Changing an antibody against target 55

The target was a small protein, or possibly one domain of a larger one, designated 55. Its binding site combined a strand, an adjoining acidic loop and a neighbouring helical region. The binder was an antibody Fv.

Target sequence: MGLVTNLEIRINSIQFVDDERVNVRFQGVDQEGQINLNGYVVATQMEYFQNAGMDPLKELVKQKIVERIEGTGVEEEGAAE

Starting antibody: VH: QVQLQESGAELVRPGASVKLSCKASGYTFTKFATNWVKQRPGQGLEWIGNIVAGLDKANYNQKFKDKATLTVDKSSNTAYIQLSSPTSEDSAVYYCTRLGKQGLYWGQGTTLTVSA VL: DIQLTQSPALMSASPGEKVTMTCSASSSINDMYWYQQKPRSSPKPWIYLVSTSASGVPARFSGSGSGTSYSLTISSMEAEDAATYYCQQVYVGAFTFGGGTKLELK

The strand ran from Ile11 to Asp18, the loop held Asp19 and Glu20, and the helical region spanned Gln45 to Leu57, with a turn at Ala52 and Gly53. Target residues carry no prefix, while H: and L: mark the antibody's heavy and light chains, each numbered sequentially. All structures and outcomes were computed by prediction, and none was measured. Each round altered the reference, meaning the best design so far, and was compared with it.

Round 1. Changing H:Lys101 to Tyr, L:Val92 to Tyr and L:Ala94 to Phe together brought a predicted affinity gain. In CDR-L3, the tyrosine kept valine's backbone hydrogen bonds and its contacts with Gly53, Met54 and Leu57, and also reached Ile11 and Ile14. L:Phe94 met Ala52, where alanine had made no steady contact. In CDR-H3, H:Tyr101 gave up lysine's contact with Val17, stayed against Asp18 and formed a backbone hydrogen bond to Asp19. The rings plausibly covered more nonpolar surface, but no single change could be credited. All three entered the reference.

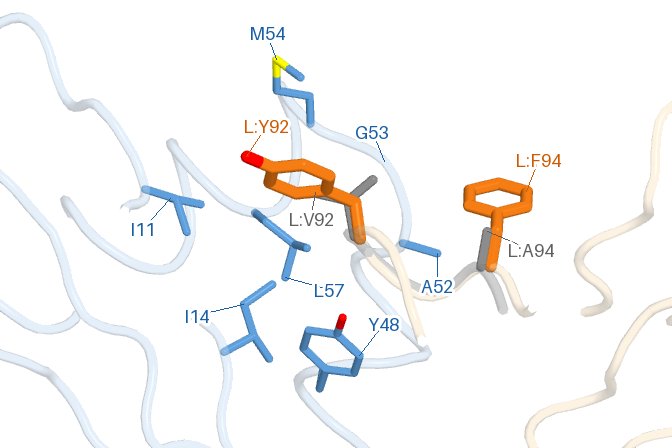
L:Val92 to Tyr and L:Ala94 to Phe near Ile11, Ile14, Ala52 and Met54, with old side chains gray, new ones orange and target residues blue. Dashes in these pictures mark polar contacts in a single prediction; some don't hold up in repeat predictions, and the text doesn't count them.

Round 2. With H:Tyr101 changed to His, predicted binding was essentially unaffected. Histidine preserved the contacts with Asp18 and Asp19, touched Val17 and hydrogen bonded to the backbone of Phe16 and Val17. A smaller polar ring apparently suited this strand edge about equally well, perhaps because its new bonds only replaced bonds to water. Tyrosine stayed.

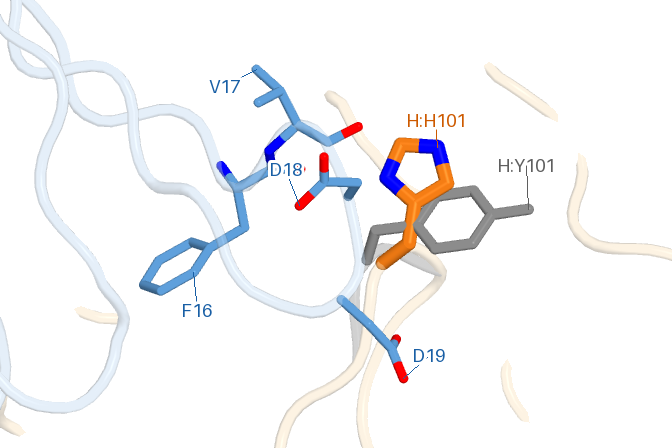
H:Tyr101 to His beside Phe16, Val17, Asp18 and Asp19.

Round 3. When the binder took on H:Val52 to Leu, L:Val90 to Tyr and L:Tyr92 to Ile, its modelled engagement with the target was impaired. The CDR-H2 leucine added Gln50 to valine's contacts with Met46 and Phe49. L:Tyr90 gained a backbone hydrogen bond to Tyr48 but lost valine's packing against Tyr48 and Phe49, and L:Ile92 fell short of Ile11 and Ile14. Lost nonpolar contact may have mattered, though the changes could not be separated. None was kept.

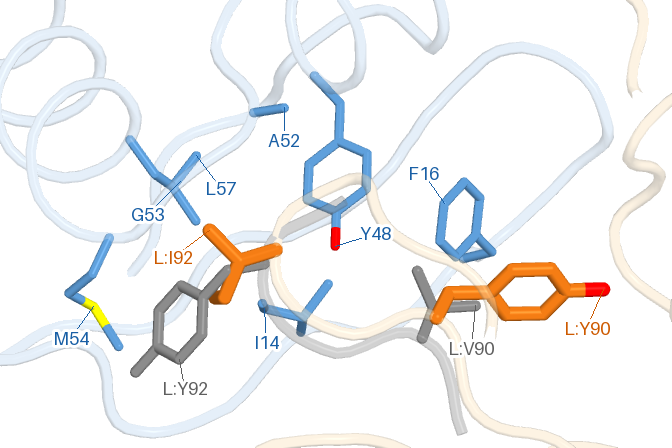
L:Tyr92 to Ile and L:Val90 to Tyr among Ile14, Phe16, Tyr48, Met54 and Leu57.

Round 4. L:Tyr91 to Phe registered as roughly neutral for predicted affinity. This CDR-L3 tyrosine had only grazed Tyr48 and Met54, and phenylalanine only grazed Tyr48. Despite small gains elsewhere, the reference stood, and the hydroxyl seemed to contribute little.

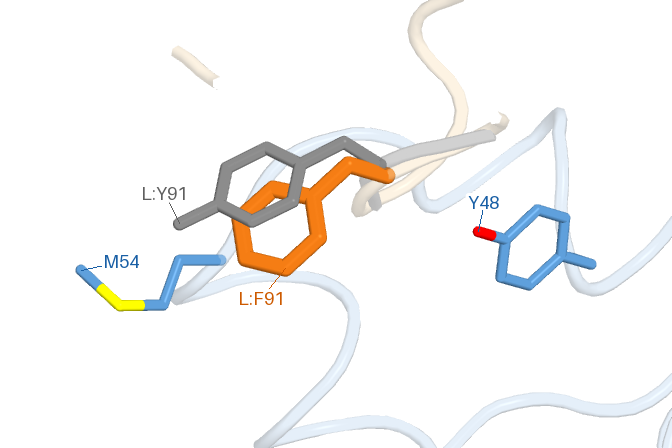
L:Tyr91 to Phe near Tyr48 and Met54.

Round 5. As for L:Gly93 to Ile, predicted binding suffered badly. The CDR-L3 glycine had made a backbone hydrogen bond to Tyr48, which isoleucine traded for contact with Ala52. The backbone bond between L:Tyr92 and Gly53 also disappeared, as did contacts from H:Asn59 and L:Val90 to Phe49. A branched side chain probably disturbed the loop's close approach to the helix. Glycine stayed.

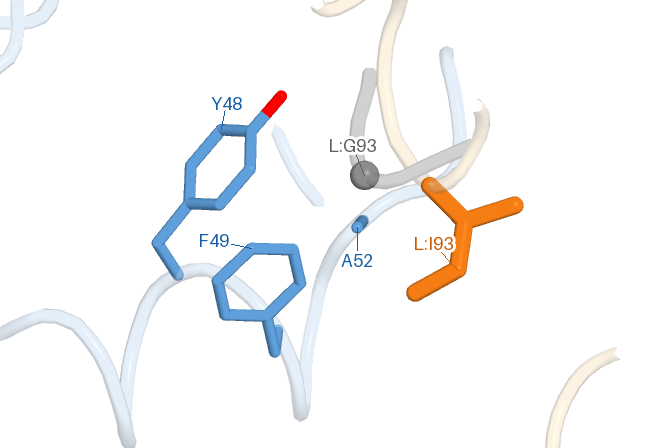
L:Gly93 to Ile beside Tyr48, Phe49 and Ala52.

Round 6. Once H:Leu55 was changed to Thr, engagement was predicted to be enhanced. The CDR-H2 leucine had rested against Met46 and Gln50. Threonine let go of Met46 but kept touching Gln50 and hydrogen bonded to it, while H:Lys57 exchanged its bond to the Gln50 backbone for packing against that residue. A small hydroxyl-bearing side chain may have been a better partner for the glutamine amide. This design became the reference.

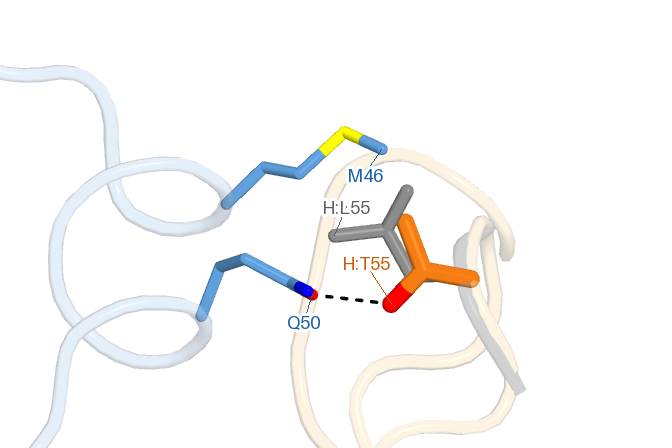
H:Leu55 to Thr next to Met46 and Gln50.

Round 7. L:Gly93 to Ser led to a predicted affinity loss. Serine retained the backbone hydrogen bond to Tyr48, bonded to that residue's backbone through its side chain, and touched Phe49 and Ala52. L:Tyr92 also regained a bond to Tyr48. These richer contacts did not explain the result; possibly even a small side chain strained a loop shape that glycine adopts easily. Serine was dropped.

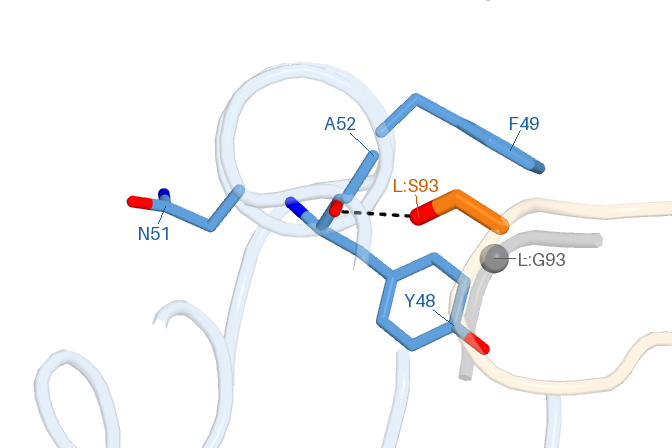
L:Gly93 to Ser near Tyr48, Phe49, Asn51 and Ala52.

Round 8. In the case of L:Gly93 to Glu, modelled binding was far weaker. Like isoleucine, glutamate touched Ala52 while the bond to Tyr48 and the link from L:Tyr92 to Gly53 were both lost. Similar damage from a charged and a nonpolar residue suggested that the trouble lay in having a sizeable side chain here. The reference was unchanged.

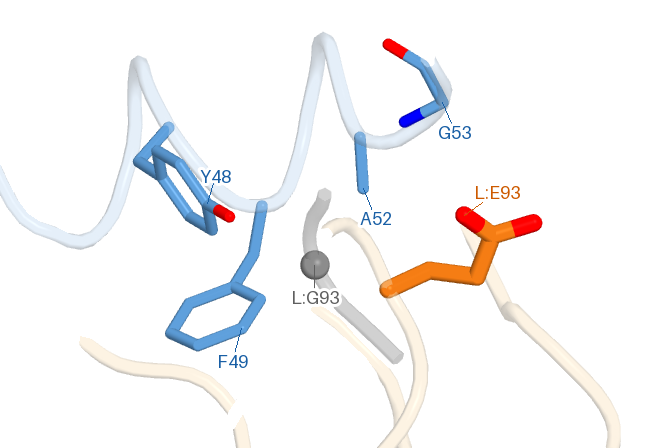
L:Gly93 to Glu near Tyr48, Phe49, Ala52 and Gly53.

Round 9. When the binder took on H:Arg98 to Gly, its predicted engagement was severely impaired. The CDR-H3 arginine had formed a salt bridge with Asp19. The variant could not be placed reliably on the target, so its contacts were unknown. Removing the charge pair was a likely cause, although glycine might also have loosened the loop. Arginine stayed.

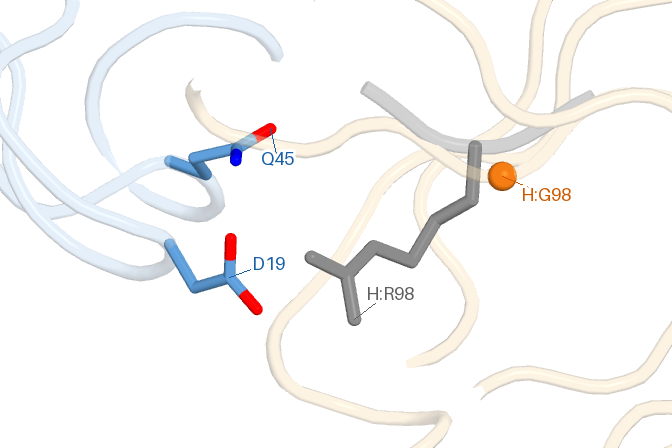
H:Arg98 to Gly near Asp19 and Gln45, with the variant laid onto the reference's pose.

Round 10. The combination of H:Lys31 to Arg, H:Tyr101 to Thr and L:Gly93 to Asn produced a large predicted affinity loss. In CDR-H1, arginine kept lysine's salt bridge with Glu20 but lost the backbone bond to Met46. H:Thr101 merely brushed the stretch from Phe16 to Asp19, where tyrosine had packed and hydrogen bonded. L:Asn93 made no steady contact, and the bonds from L:Tyr92 to Gly53 and H:Thr55 to Gln50 vanished. Earlier rounds made the glycine replacement a suspect, but the others may have contributed. All were discarded.

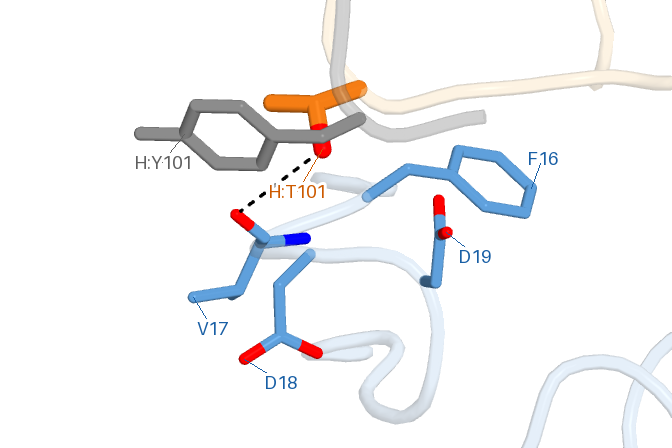
H:Tyr101 to Thr alongside Phe16, Val17, Asp18 and Asp19.

Round 11. With L:Thr52 changed to Asn, predicted binding improved. Neither residue at this CDR-L2 position made steady contact with the target, and the only new contact was between L:Ile29 in CDR-L1 and Ser13. Any effect was presumably indirect, and the contacts offered no clear explanation. Asparagine joined the reference.

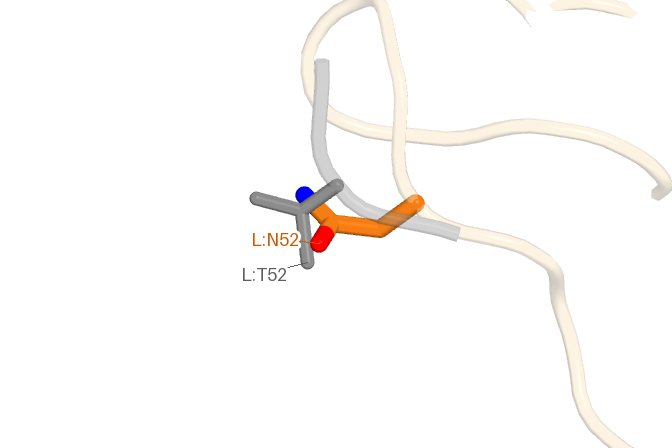
L:Thr52 to Asn, with no target residue close enough to be drawn.

Round 12. After H:Phe32 was changed to Tyr, engagement was expected to be preserved. The CDR-H1 phenylalanine had lain against Glu20 and Gln45, whereas tyrosine kept only Gln45, and L:Ile29 slipped off Ser13. The added hydroxyl found no hydrogen-bond partner on the target, and phenylalanine was retained.

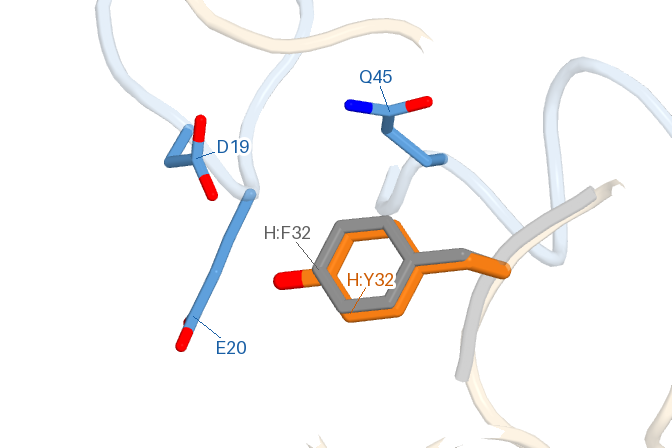
H:Phe32 to Tyr near Asp19, Glu20 and Gln45.

Round 13. L:Tyr92 to Leu made no clear difference to predicted affinity. Leucine lost Ile11 and Ile14 but held Gly53, Met54 and Leu57, keeping the backbone bond to Gly53 and adding one to Tyr48. Tyrosine's longer reach therefore seemed dispensable, which cautioned against using that reach alone to explain rounds 1 and 3. The reference kept tyrosine.

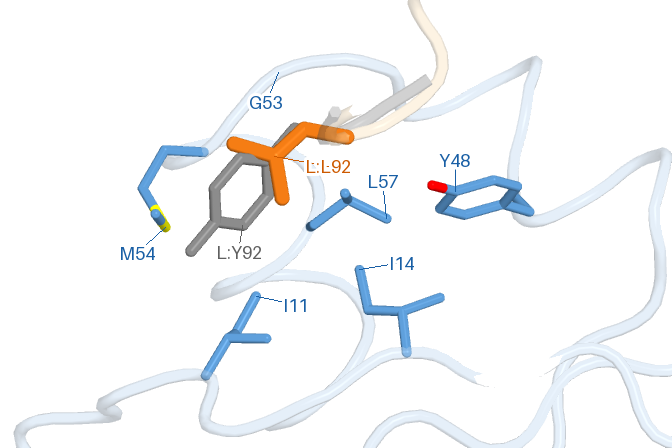
L:Tyr92 to Leu among Ile11, Ile14, Tyr48, Gly53, Met54 and Leu57.

Round 14. As for H:Arg98 to Gly, L:Ile29 to Leu and L:Phe95 to Trp together, predicted binding suffered greatly. In the reference, the arginine paired with Asp19, L:Ile29 lay along Asn12 to Ile14 with a backbone bond to Ile14, and L:Phe95 in CDR-L3 met Phe49. The variant had no dependable binding position. Losing the arginine alone had done the same in round 9, so the light-chain changes could not be judged. None was carried forward.

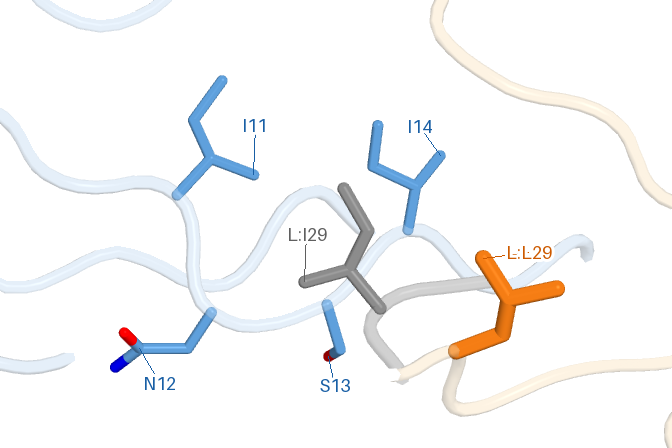
L:Ile29 to Leu beside Ile11, Asn12, Ser13 and Ile14, with the variant laid onto the reference's pose.

Round 15. When the binder took on H:Gly54 to Pro, its modelled engagement stayed about the same. In CDR-H2, proline settled against Met46, which glycine had hardly reached. H:Lys31 swapped its backbone bond to Met46 for a salt bridge with Glu20, and L:Asn30 gained strand contacts as L:Ile29 lost Ser13. These shifts may have cancelled out, and the reference stood.

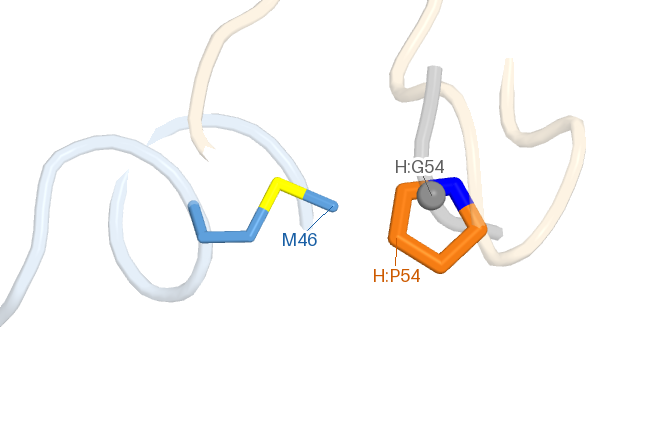
H:Gly54 to Pro next to Met46.

The best design overall was the reference from round 11, carrying H:Thr55, H:Tyr101, L:Asn52, L:Tyr92 and L:Phe94. It was predicted to bind far better than the start, with a confidently modelled interface.

Final antibody: VH: QVQLQESGAELVRPGASVKLSCKASGYTFTKFATNWVKQRPGQGLEWIGNIVAGTDKANYNQKFKDKATLTVDKSSNTAYIQLSSPTSEDSAVYYCTRLGYQGLYWGQGTTLTVSA VL: DIQLTQSPALMSASPGEKVTMTCSASSSINDMYWYQQKPRSSPKPWIYLVSNSASGVPARFSGSGSGTSYSLTISSMEAEDAATYYCQQVYYGFFTFGGGTKLELK

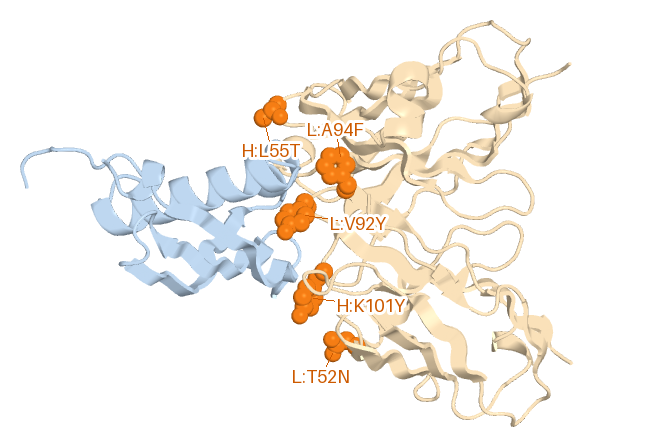
The whole final complex, with the target pale blue, the binder pale orange and side chains that differ from the start as orange spheres.

Against this target, the predictions favored a binder with arginine at H:98 to pair with Asp19, and glycine at L:93 to let CDR-L3 hydrogen bond closely with Tyr48 and Gly53. They favored tyrosine or leucine at L:92 over Met54 and Leu57, tyrosine or histidine at H:101 along the strand edge, and a small polar threonine at H:55 facing Gln50. Asparagine at L:52 was preferred for unclear reasons. The best model also surrounded Phe49 with nonpolar residues, including H:Val52, H:Leu99, L:Val90 and L:Phe95, and set L:Phe94 against Ala52 and L:Ile29 along the strand, though none was tested alone. The changes tried at H:32, H:54 and L:91 were tolerated without benefit. The predictions argued most clearly against stripping the side chain from H:98 or adding one at L:93, even when it made extra contacts.